# Mutating a helical minibinder against an SbtR-like regulator domain

The starting design was a 78-residue minibinder aimed at an SbtR-like C-terminal domain-containing transcriptional regulator from Actinomycetes.

Target sequence: MAQDTPRQRLEAFVHGMIALQRDDPALNDAILRRYPDAAALVGVCDHSTKLGQTLVRDAHADGSLSPDFTADDLFSLLWLAGIASRDPHAPTGWQRVIERALEAGWTPPK

Starting binder: SEILKEFRKYLREVLESGEYTEENIERLIELAEEIGDEEFLEKIREAYEKYEDNEKRIEAFVGALGEYQISQLEKEIQ

The predicted pose of the binder on its target:
Amino acid sequence: MAQDTPRQRLEAFVHGMIALQRDDPALNDAILRRYPDAAALVGVCDHSTKLGQTLVRDAHADGSLSPDFTADDLFSLLWLAGIASRDPHAPTGWQRVIERALEAGWTPPK
Amino acid sequence: SEILKEFRKYLREVLESGEYTEENIERLIELAEEIGDEEFLEKIREAYEKYEDNEKRIEAFVGALGEYQISQLEKEIQ
Repeated sequence: MAQDTPRQRLEAFVHGMIALQRDDPALNDAILRRYPDAAALVGVCDHSTKLGQTLVRDAHADGSLSPDFTADDLFSLLWLAGIASRDPHAPTGWQRVIERALEAGWTPPK
Repeated sequence: SEILKEFRKYLREVLESGEYTEENIERLIELAEEIGDEEFLEKIREAYEKYEDNEKRIEAFVGALGEYQISQLEKEIQ
């Protein structure tokens, strides 16, 4: 079984979640229609939230992710990606901006 | 997979049209059966049985699809 680092797992999570948001924009619309009150939005997002929190925690623990980059920062980036991927008028560079923000979260090698 | 892509496309079309017909529900269940994942199919069947209102069934199918896709990503990460 191949060994993955916490950084690799978190990168895969971010890229995978962005891909899901891009491939299924109707899912985003349906979530909003099903949960018009944000406080009721527990079921669908709970799994991805717990997974993201675990991945950030692991990356903090092994030192690859700066403690200044929080789980809230991660979910803020994913939320922005969800909005951007749904908008046909979104500037074309939004994914690069998100990737640069994540890149800034890694601890420098030296 | 190609079948999962077809399921997503069909579900999106039902949501956009608002045509919550029994025929559309049946087609989505057929696609879920063709995907071949027992856990996903169970969630789809549970959603169908829980509600008699087809609009609520479609909304529950969106939730089941979301959970399935996150579970698949989690398996890939591990």

The binder lay against the target with its first and fourth helices. On helix 1, Arg8, Arg12 and Leu15 met the target's Asp24, Ala26 and Ala30, respectively. On helix 4, Glu67 and Glu74 hydrogen-bonded to target His47, and Glu74 also touched Leu51. Binder Gln69 rested on target Leu20, Ile70 on His47 and Ser48, Leu73 on Gly16 and Met17, and Ile77 on Arg9, Ala12 and Phe13.

Every structure and binding effect described here was computed, not measured. A script chose the mutations, and each variant was built on and compared with the best design so far, called the reference.

## 1. Arginine 12 to tyrosine, glutamate 74 to valine

If these mutations were made together, the prediction ran, binding would be severely compromised. Tyr12 kept the contact with target Ala26 and added Pro25. Val74 still touched target Leu51 but could not hydrogen-bond to His47, and binder Ile70 lost that histidine too. Weaker anchoring there was a plausible cause, though the two mutations' effects could not be separated.

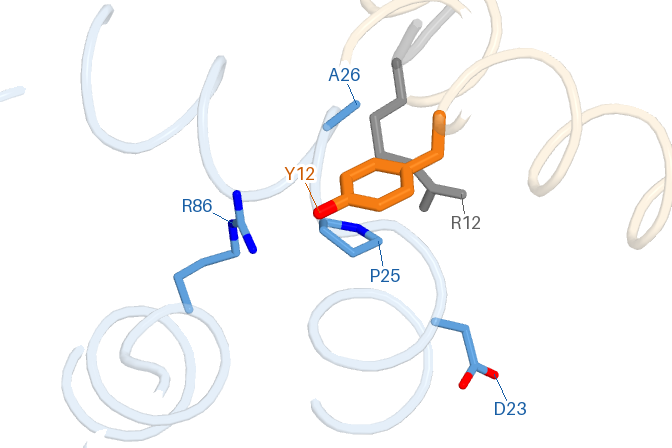
Arginine 12 to tyrosine near target Pro25 and Ala26, with the old side chain gray, the new one orange and target residues blue. These views use one predicted model apiece and draw its polar contacts as dashes; the discussion ignores those that don't recur across predictions.

## 2. Leucine 73 to isoleucine, isoleucine 77 to alanine

Once this pair was introduced, the modelled interaction persisted about unaltered. Ile73 added target Phe13 and Leu20 to Gly16 and Met17, while the small Ala77 only grazed its former partners. The binder shifted, gaining a salt bridge from Arg8 to target Asp23 and contacts from Leu11 and Leu15 to target Leu27 and Ile31. These gains may have offset the loss at the helix tip.

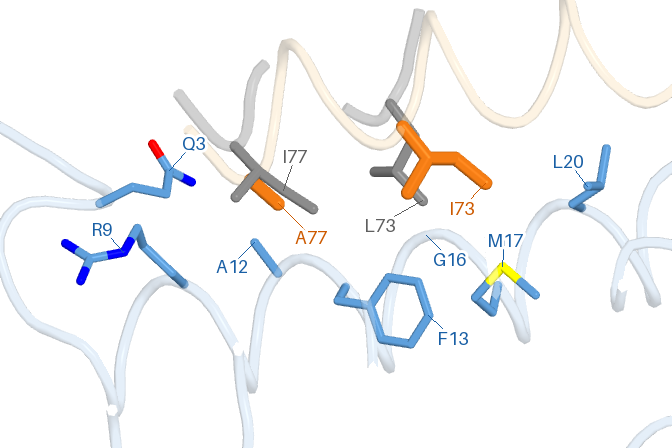
Leucine 73 to isoleucine and isoleucine 77 to alanine, with target Arg9, Ala12, Phe13, Gly16, Met17 and Leu20.

## 3. Tyrosine 20 to arginine

The binder bearing this mutation was predicted to stick about as well as the reference. Neither side chain at this loop position made steady contact with the target, so the new positive charge apparently had little to act on.

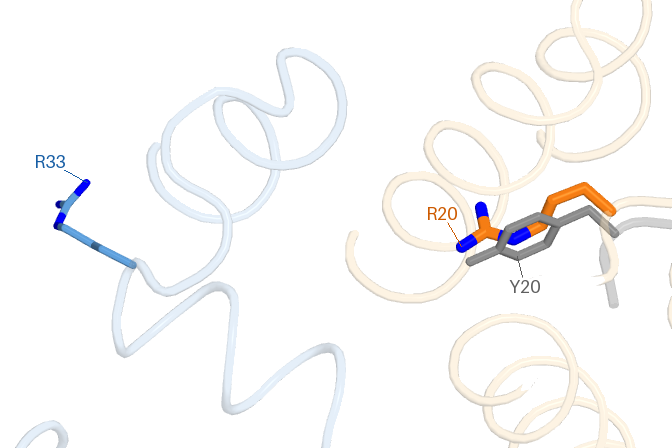
Tyrosine 20 to arginine, shown with target Arg33.

## 4. Valine 62 to tyrosine

This helix 4 mutation was expected to lower affinity. Val62 had no steady partner, whereas Tyr62 reached target Ala26 and Leu41. Added contact did not explain a loss, but the bulky ring may have been awkward to fit between the proteins.

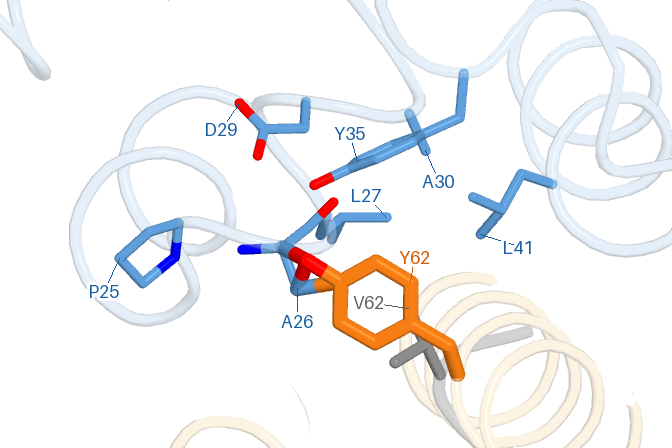
Valine 62 to tyrosine among target residues including Ala26, Leu27 and Leu41.

## 5. Glutamate 59 to methionine, alanine 60 to arginine

If both changes were made, binding would probably be untouched. Neither original residue had held on to the target. Met59 now lay against target Tyr35 and Arg60 against Ala39 and Ala40, contacts that were perhaps too peripheral to count.

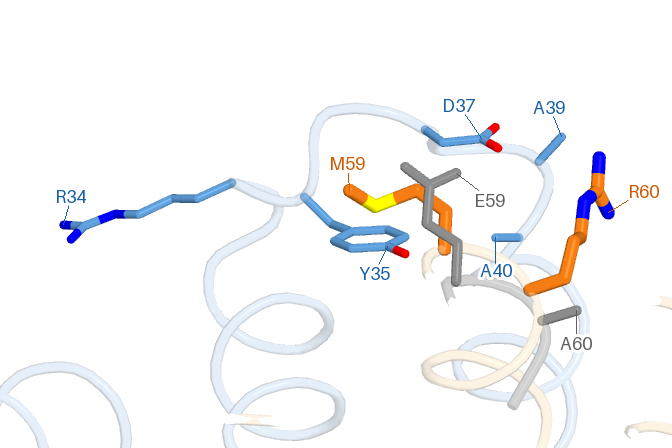
Glutamate 59 to methionine and alanine 60 to arginine, near target Tyr35, Ala39 and Ala40.

## 6. Isoleucine 70 to aspartate

With aspartate in place, the computed interaction stayed about the same. Ile70 had rested on target His47 and Ser48, while Asp70 touched Cys45 and hydrogen-bonded to Ser48. Binder Glu67 lost its bond to His47, but helix 1 gained the same contacts as in variant 2. The serine's hydroxyl may have helped this site accept a charged side chain.

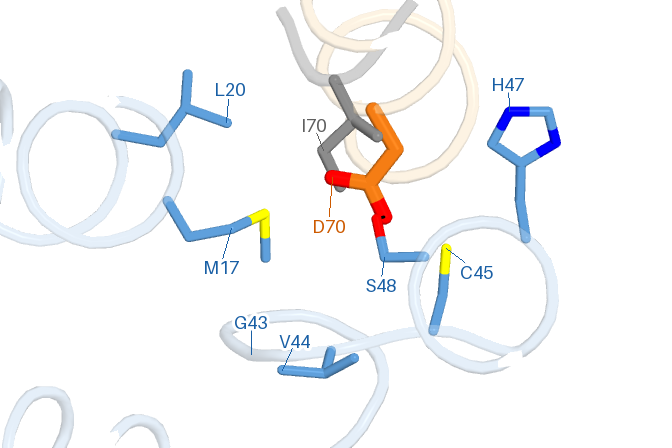
Isoleucine 70 to aspartate beside target Cys45, His47 and Ser48.

## 7. Glutamate 74 to tyrosine

The binder carrying this tyrosine was predicted to stick worse than the reference. The ring kept the contact with target Leu51 but gave up the hydrogen bond to His47, and binder Ile70 came away from target Ser48. As a lone mutation, it pointed more directly than variant 1 to the value of glutamate's carboxylate.

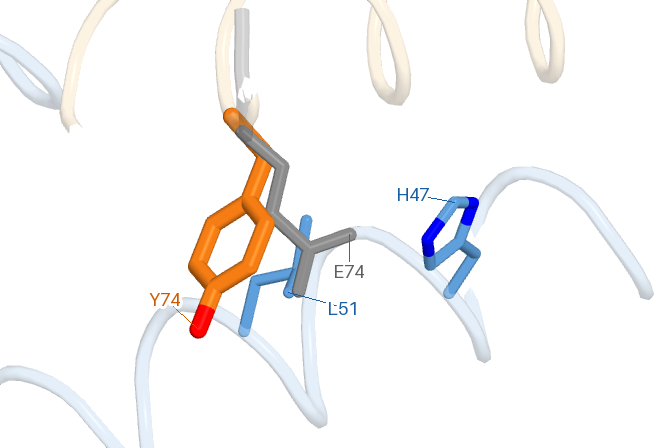
Glutamate 74 to tyrosine next to target His47 and Leu51.

## 8. Leucine 15 to tyrosine, leucine 65 to lysine

Together, these mutations were expected to reduce affinity. Leu15 had sat on target Ala30, but Tyr15 merely brushed Tyr35. Lys65 turned a glancing contact with target Asp24 into a salt bridge. The new charge pair may not have repaid the lost nonpolar fit, although neither mutation was tested alone.

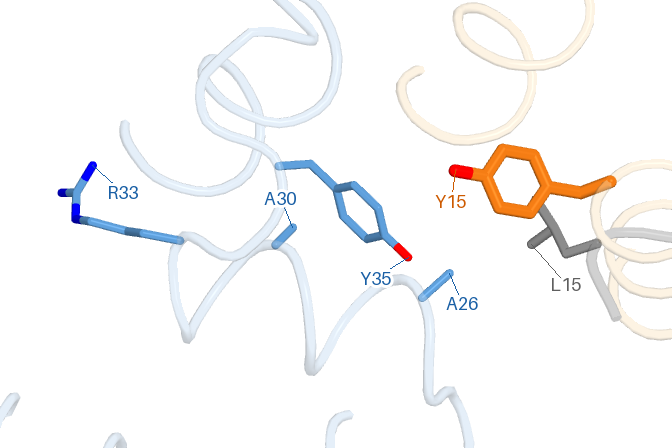
Leucine 15 to tyrosine, with target Ala26, Ala30, Arg33 and Tyr35.

## 9. Leucine 73 to lysine, isoleucine 77 to methionine

If this pair were introduced, binding would probably be badly damaged. The binder took a different pose, with Lys73 only skimming target Gln95 and Met77 finding no steady partner. Both positions had left the largely nonpolar patch around target Phe13, Gly16 and Met17. The cost of burying lysine's charge there was a likely reason, though methionine could have contributed.

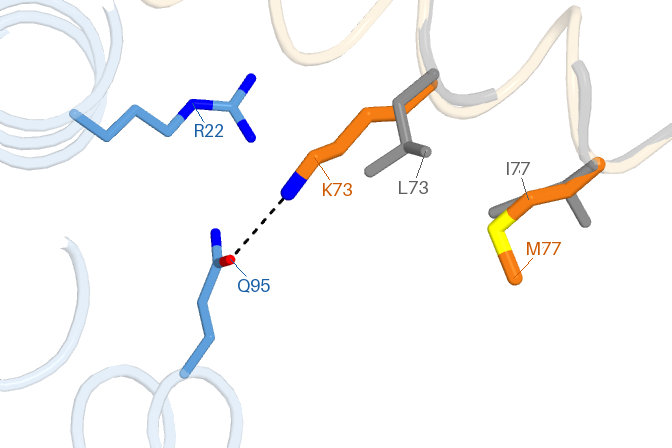
Leucine 73 to lysine and isoleucine 77 to methionine, with target Arg22 and Gln95 and the old binder laid onto the new pose.

## 10. Glutamine 69 to methionine

Once methionine was in, the predicted interaction held at about the same strength. Met69 leaned on target Leu20 as glutamine had. Binder Arg8 gained a salt bridge to target Asp24, and Leu73 reached target Phe13. The leucine seemed content with either a polar or a nonpolar neighbor of this length.

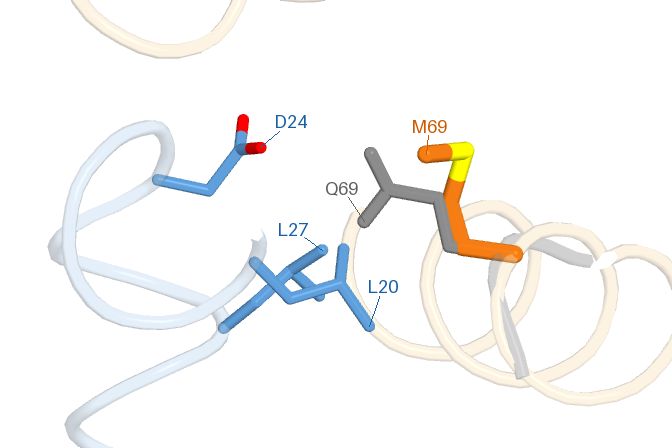
Glutamine 69 to methionine near target Leu20, Asp24 and Leu27.

## 11. Glutamate 59 to aspartate, isoleucine 77 to valine

The binder with both shorter side chains was modelled as sticking about as well as the reference. Position 59 still had no steady partner. Val77 kept target Ala12 and Phe13 and traded Arg9 for Leu55, while binder Leu73 reached Phe13 and Arg8 paired with target Asp23. As in variant 2, a smaller nonpolar residue appeared adequate at 77.

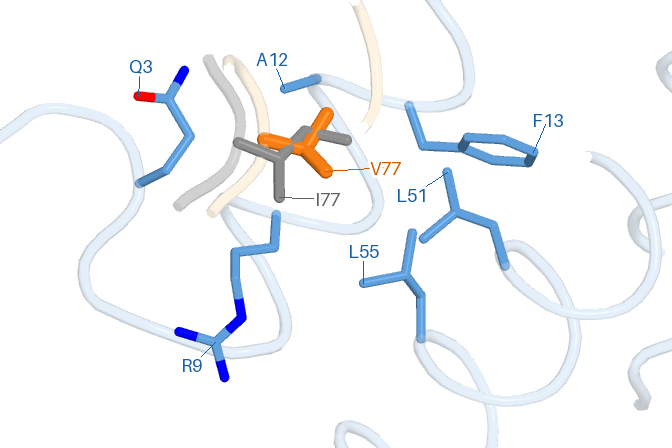
Isoleucine 77 to valine among target Arg9, Ala12, Phe13 and Leu55.

## 12. Tyrosine 20 to leucine, glutamate 59 to tyrosine

These mutations were expected to leave affinity intact. Binder Leu20, like the tyrosine before it, made no lasting contact. Tyr59 newly met target Tyr35, and binder Arg8 touched target Asp23. As with methionine at 59, reaching that aromatic ring brought no evident reward.

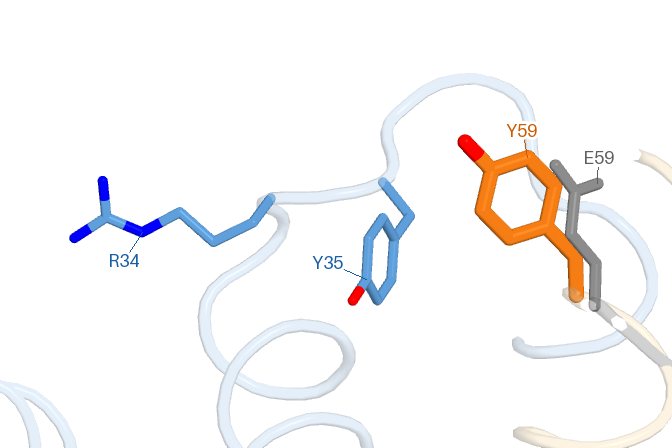
Glutamate 59 to tyrosine beside target Arg34 and Tyr35.

## 13. Alanine 60 to valine

If valine were placed here, binding would probably be unaffected. Neither residue made steady contact with the target, suggesting room to spare. The starting design remained the reference.

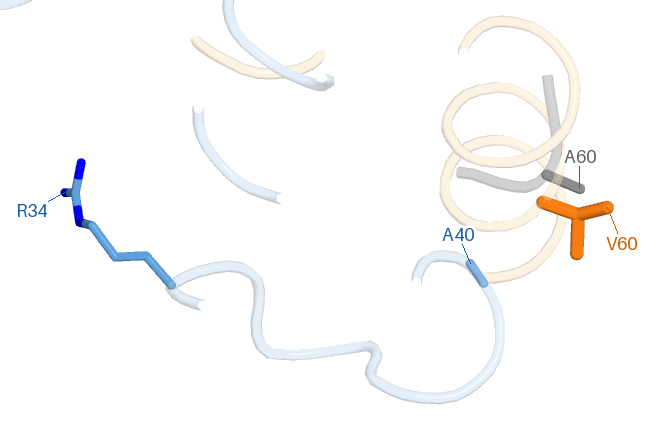
Alanine 60 to valine, shown with target Arg34 and Ala40.

## 14. Tyrosine 20 to phenylalanine, tyrosine 51 to valine

Once these loop mutations were introduced, the predicted interaction strengthened, and this variant became the reference. Unlike the original tyrosine, Phe20 settled against target Arg34, whose long, positively charged side chain can pair well with an aromatic face. Binder position 51 stayed clear of the target. Binder Arg8 also formed salt bridges to target Asp23 and Asp24, and Leu11 met target Leu27.

Similar helix 1 contacts had appeared before without benefit, making Phe20 the tempting explanation. An indirect effect of Val51 could not be excluded, and both mutations were carried forward.

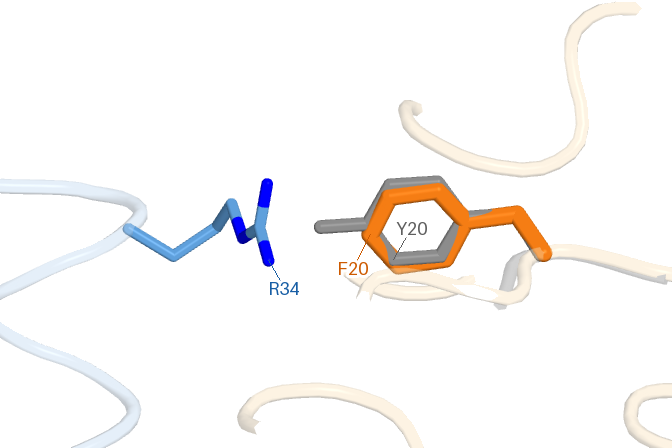
Tyrosine 20 to phenylalanine beside target Arg34, with the old binder laid onto the new pose.

## 15. Glutamate 74 to phenylalanine

The binder bearing this mutation was predicted to hold on less well than the new reference. Phe74 touched target His47 and Leu51 but could not replace glutamate's hydrogen bond, and binder Glu67 lost its own bond to the histidine. Every replacement at 74 had removed the bond from that position, suggesting that covering His47 was no substitute for pairing with it.

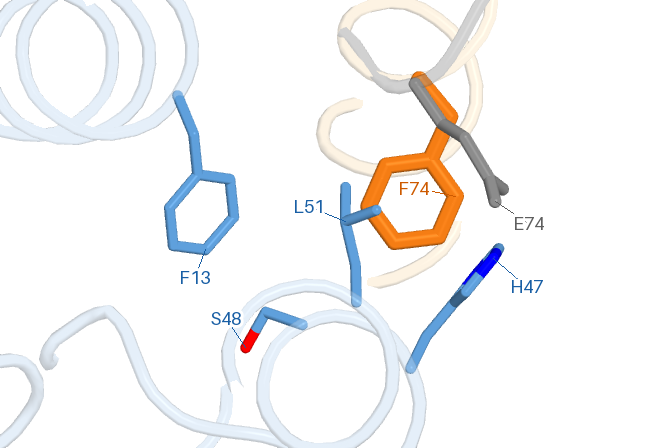
Glutamate 74 to phenylalanine, with target Phe13, His47, Ser48 and Leu51.

## 16. Arginine 8 to methionine

This mutation was expected to raise affinity, and it joined Phe20 and Val51 in the reference. Arg8 had formed salt bridges with target Asp23 and Asp24 and touched Leu27. Met8 gave up the charge pairing and rested against Asp24 and Leu27. Exposed salt bridges often yield little because water competes for both charges, so a flexible nonpolar chain may have been the better partner for the leucine.

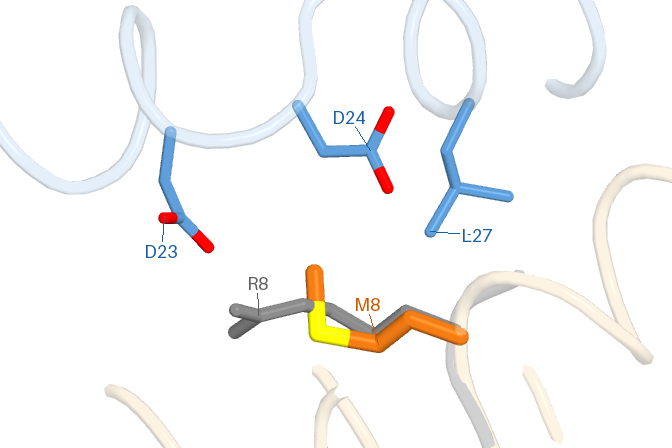
Arginine 8 to methionine near target Asp23, Asp24 and Leu27.

## 17. Valine 62 to threonine, isoleucine 70 to leucine

If both substitutions were made, binding would probably suffer heavily. In the current reference, Val62 touched target Ile31, whereas Thr62 only grazed Ala26 and Leu41. Leu70 kept target His47 and Ser48 but lost Met17. The binder shifted, pulling Met8 and Leu11 off target Leu27 and Arg12 off Ala26, while making new contacts with target Asp23, Asp24 and Val44.

Since position 70 had earlier tolerated aspartate and position 62 had fared poorly with tyrosine, suspicion leaned toward the threonine, but neither mutation was isolated.

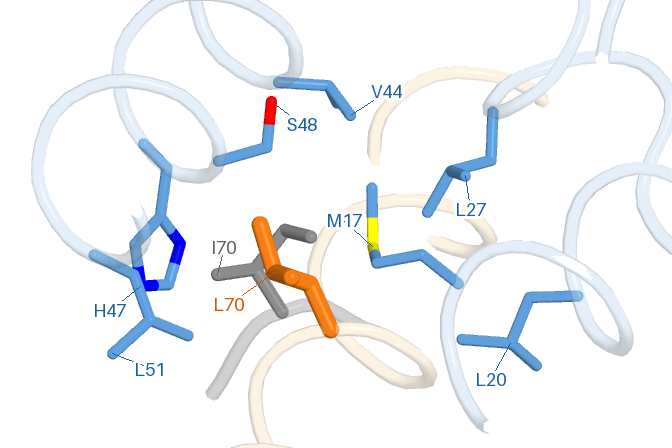
Isoleucine 70 to leucine among target residues including Met17, His47 and Ser48.

## 18. Glycine 66 to leucine

With leucine introduced, the modelled interaction was essentially unchanged. Gly66 had no steady contact, and Leu66 reached target Val42. The site evidently had space for a side chain, but filling it earned no clear gain.

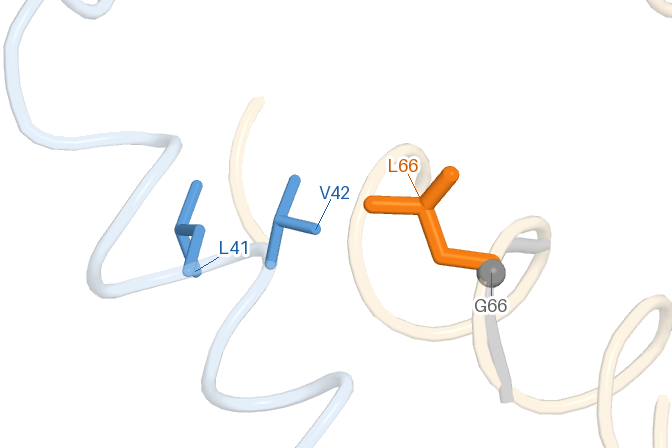
Glycine 66 to leucine beside target Leu41 and Val42.

## 19. Glutamate 16 to isoleucine

The binder carrying this isoleucine was predicted to stick as well as the reference. Both side chains only brushed target Ala30 and Arg34, probably too lightly for the loss of charge to matter.

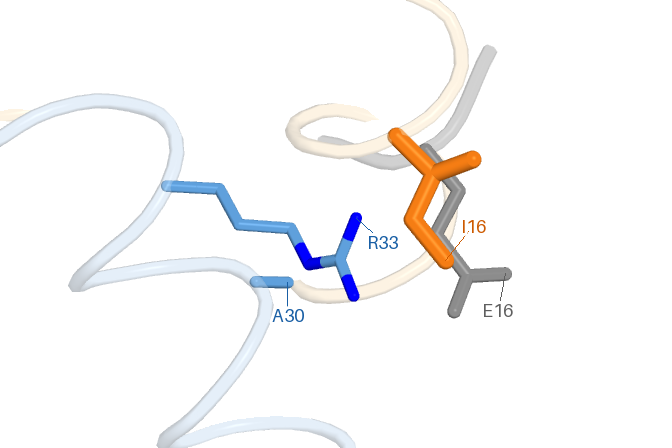
Glutamate 16 to isoleucine near target Ala30 and Arg33.

## The final design

The best design was variant 16, combining arginine 8 to methionine, tyrosine 20 to phenylalanine and tyrosine 51 to valine. It was predicted to bind far better than the start, with a confidently modelled interface.

Final binder: SEILKEFMKYLREVLESGEFTEENIERLIELAEEIGDEEFLEKIREAYEKVEDNEKRIEAFVGALGEYQISQLEKEIQ

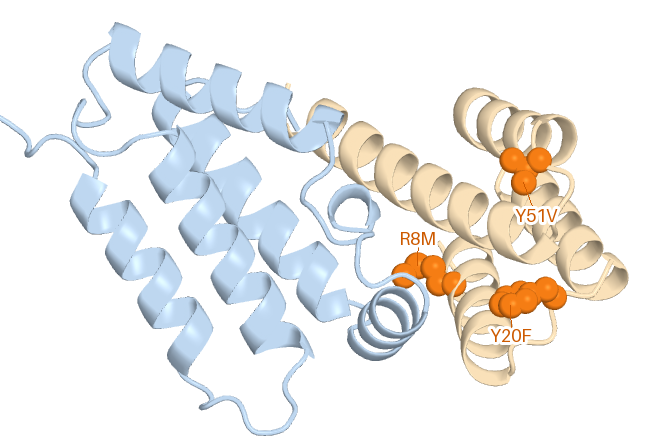
The final complex, with the target pale blue, the binder pale orange and side chains that differ from the start as orange spheres.

## What this target wants from a binder

On helix 4, the predictions favored glutamate at binder position 74, hydrogen-bonded to target His47. They also favored leucine or isoleucine at 73 over target Gly16 and Met17, a small or branched nonpolar residue at 77 near Phe13, and valine at 62 against Ile31. Ile70 sat centrally, yet aspartate was tolerated there.

On helix 1, they favored nonpolar side chains along target Leu27, Ala30 and Ile31, with methionine preferred at binder position 8 and leucines retained at 11 and 15. Phenylalanine at 20 against target Arg34 was favored in combination with valine at 51. Binder positions 16, 59, 60, 66 and 69 accepted the changes tried with little effect.

The predictions argued against aromatic residues at 74 and tyrosine at 62. Less certainly, because they came in pairs, they disfavored lysine at 73, valine at 74, threonine at 62 and tyrosine at 15. Extra contacts at the rim and salt bridges to target Asp23 or Asp24 were no reliable route to better predicted binding.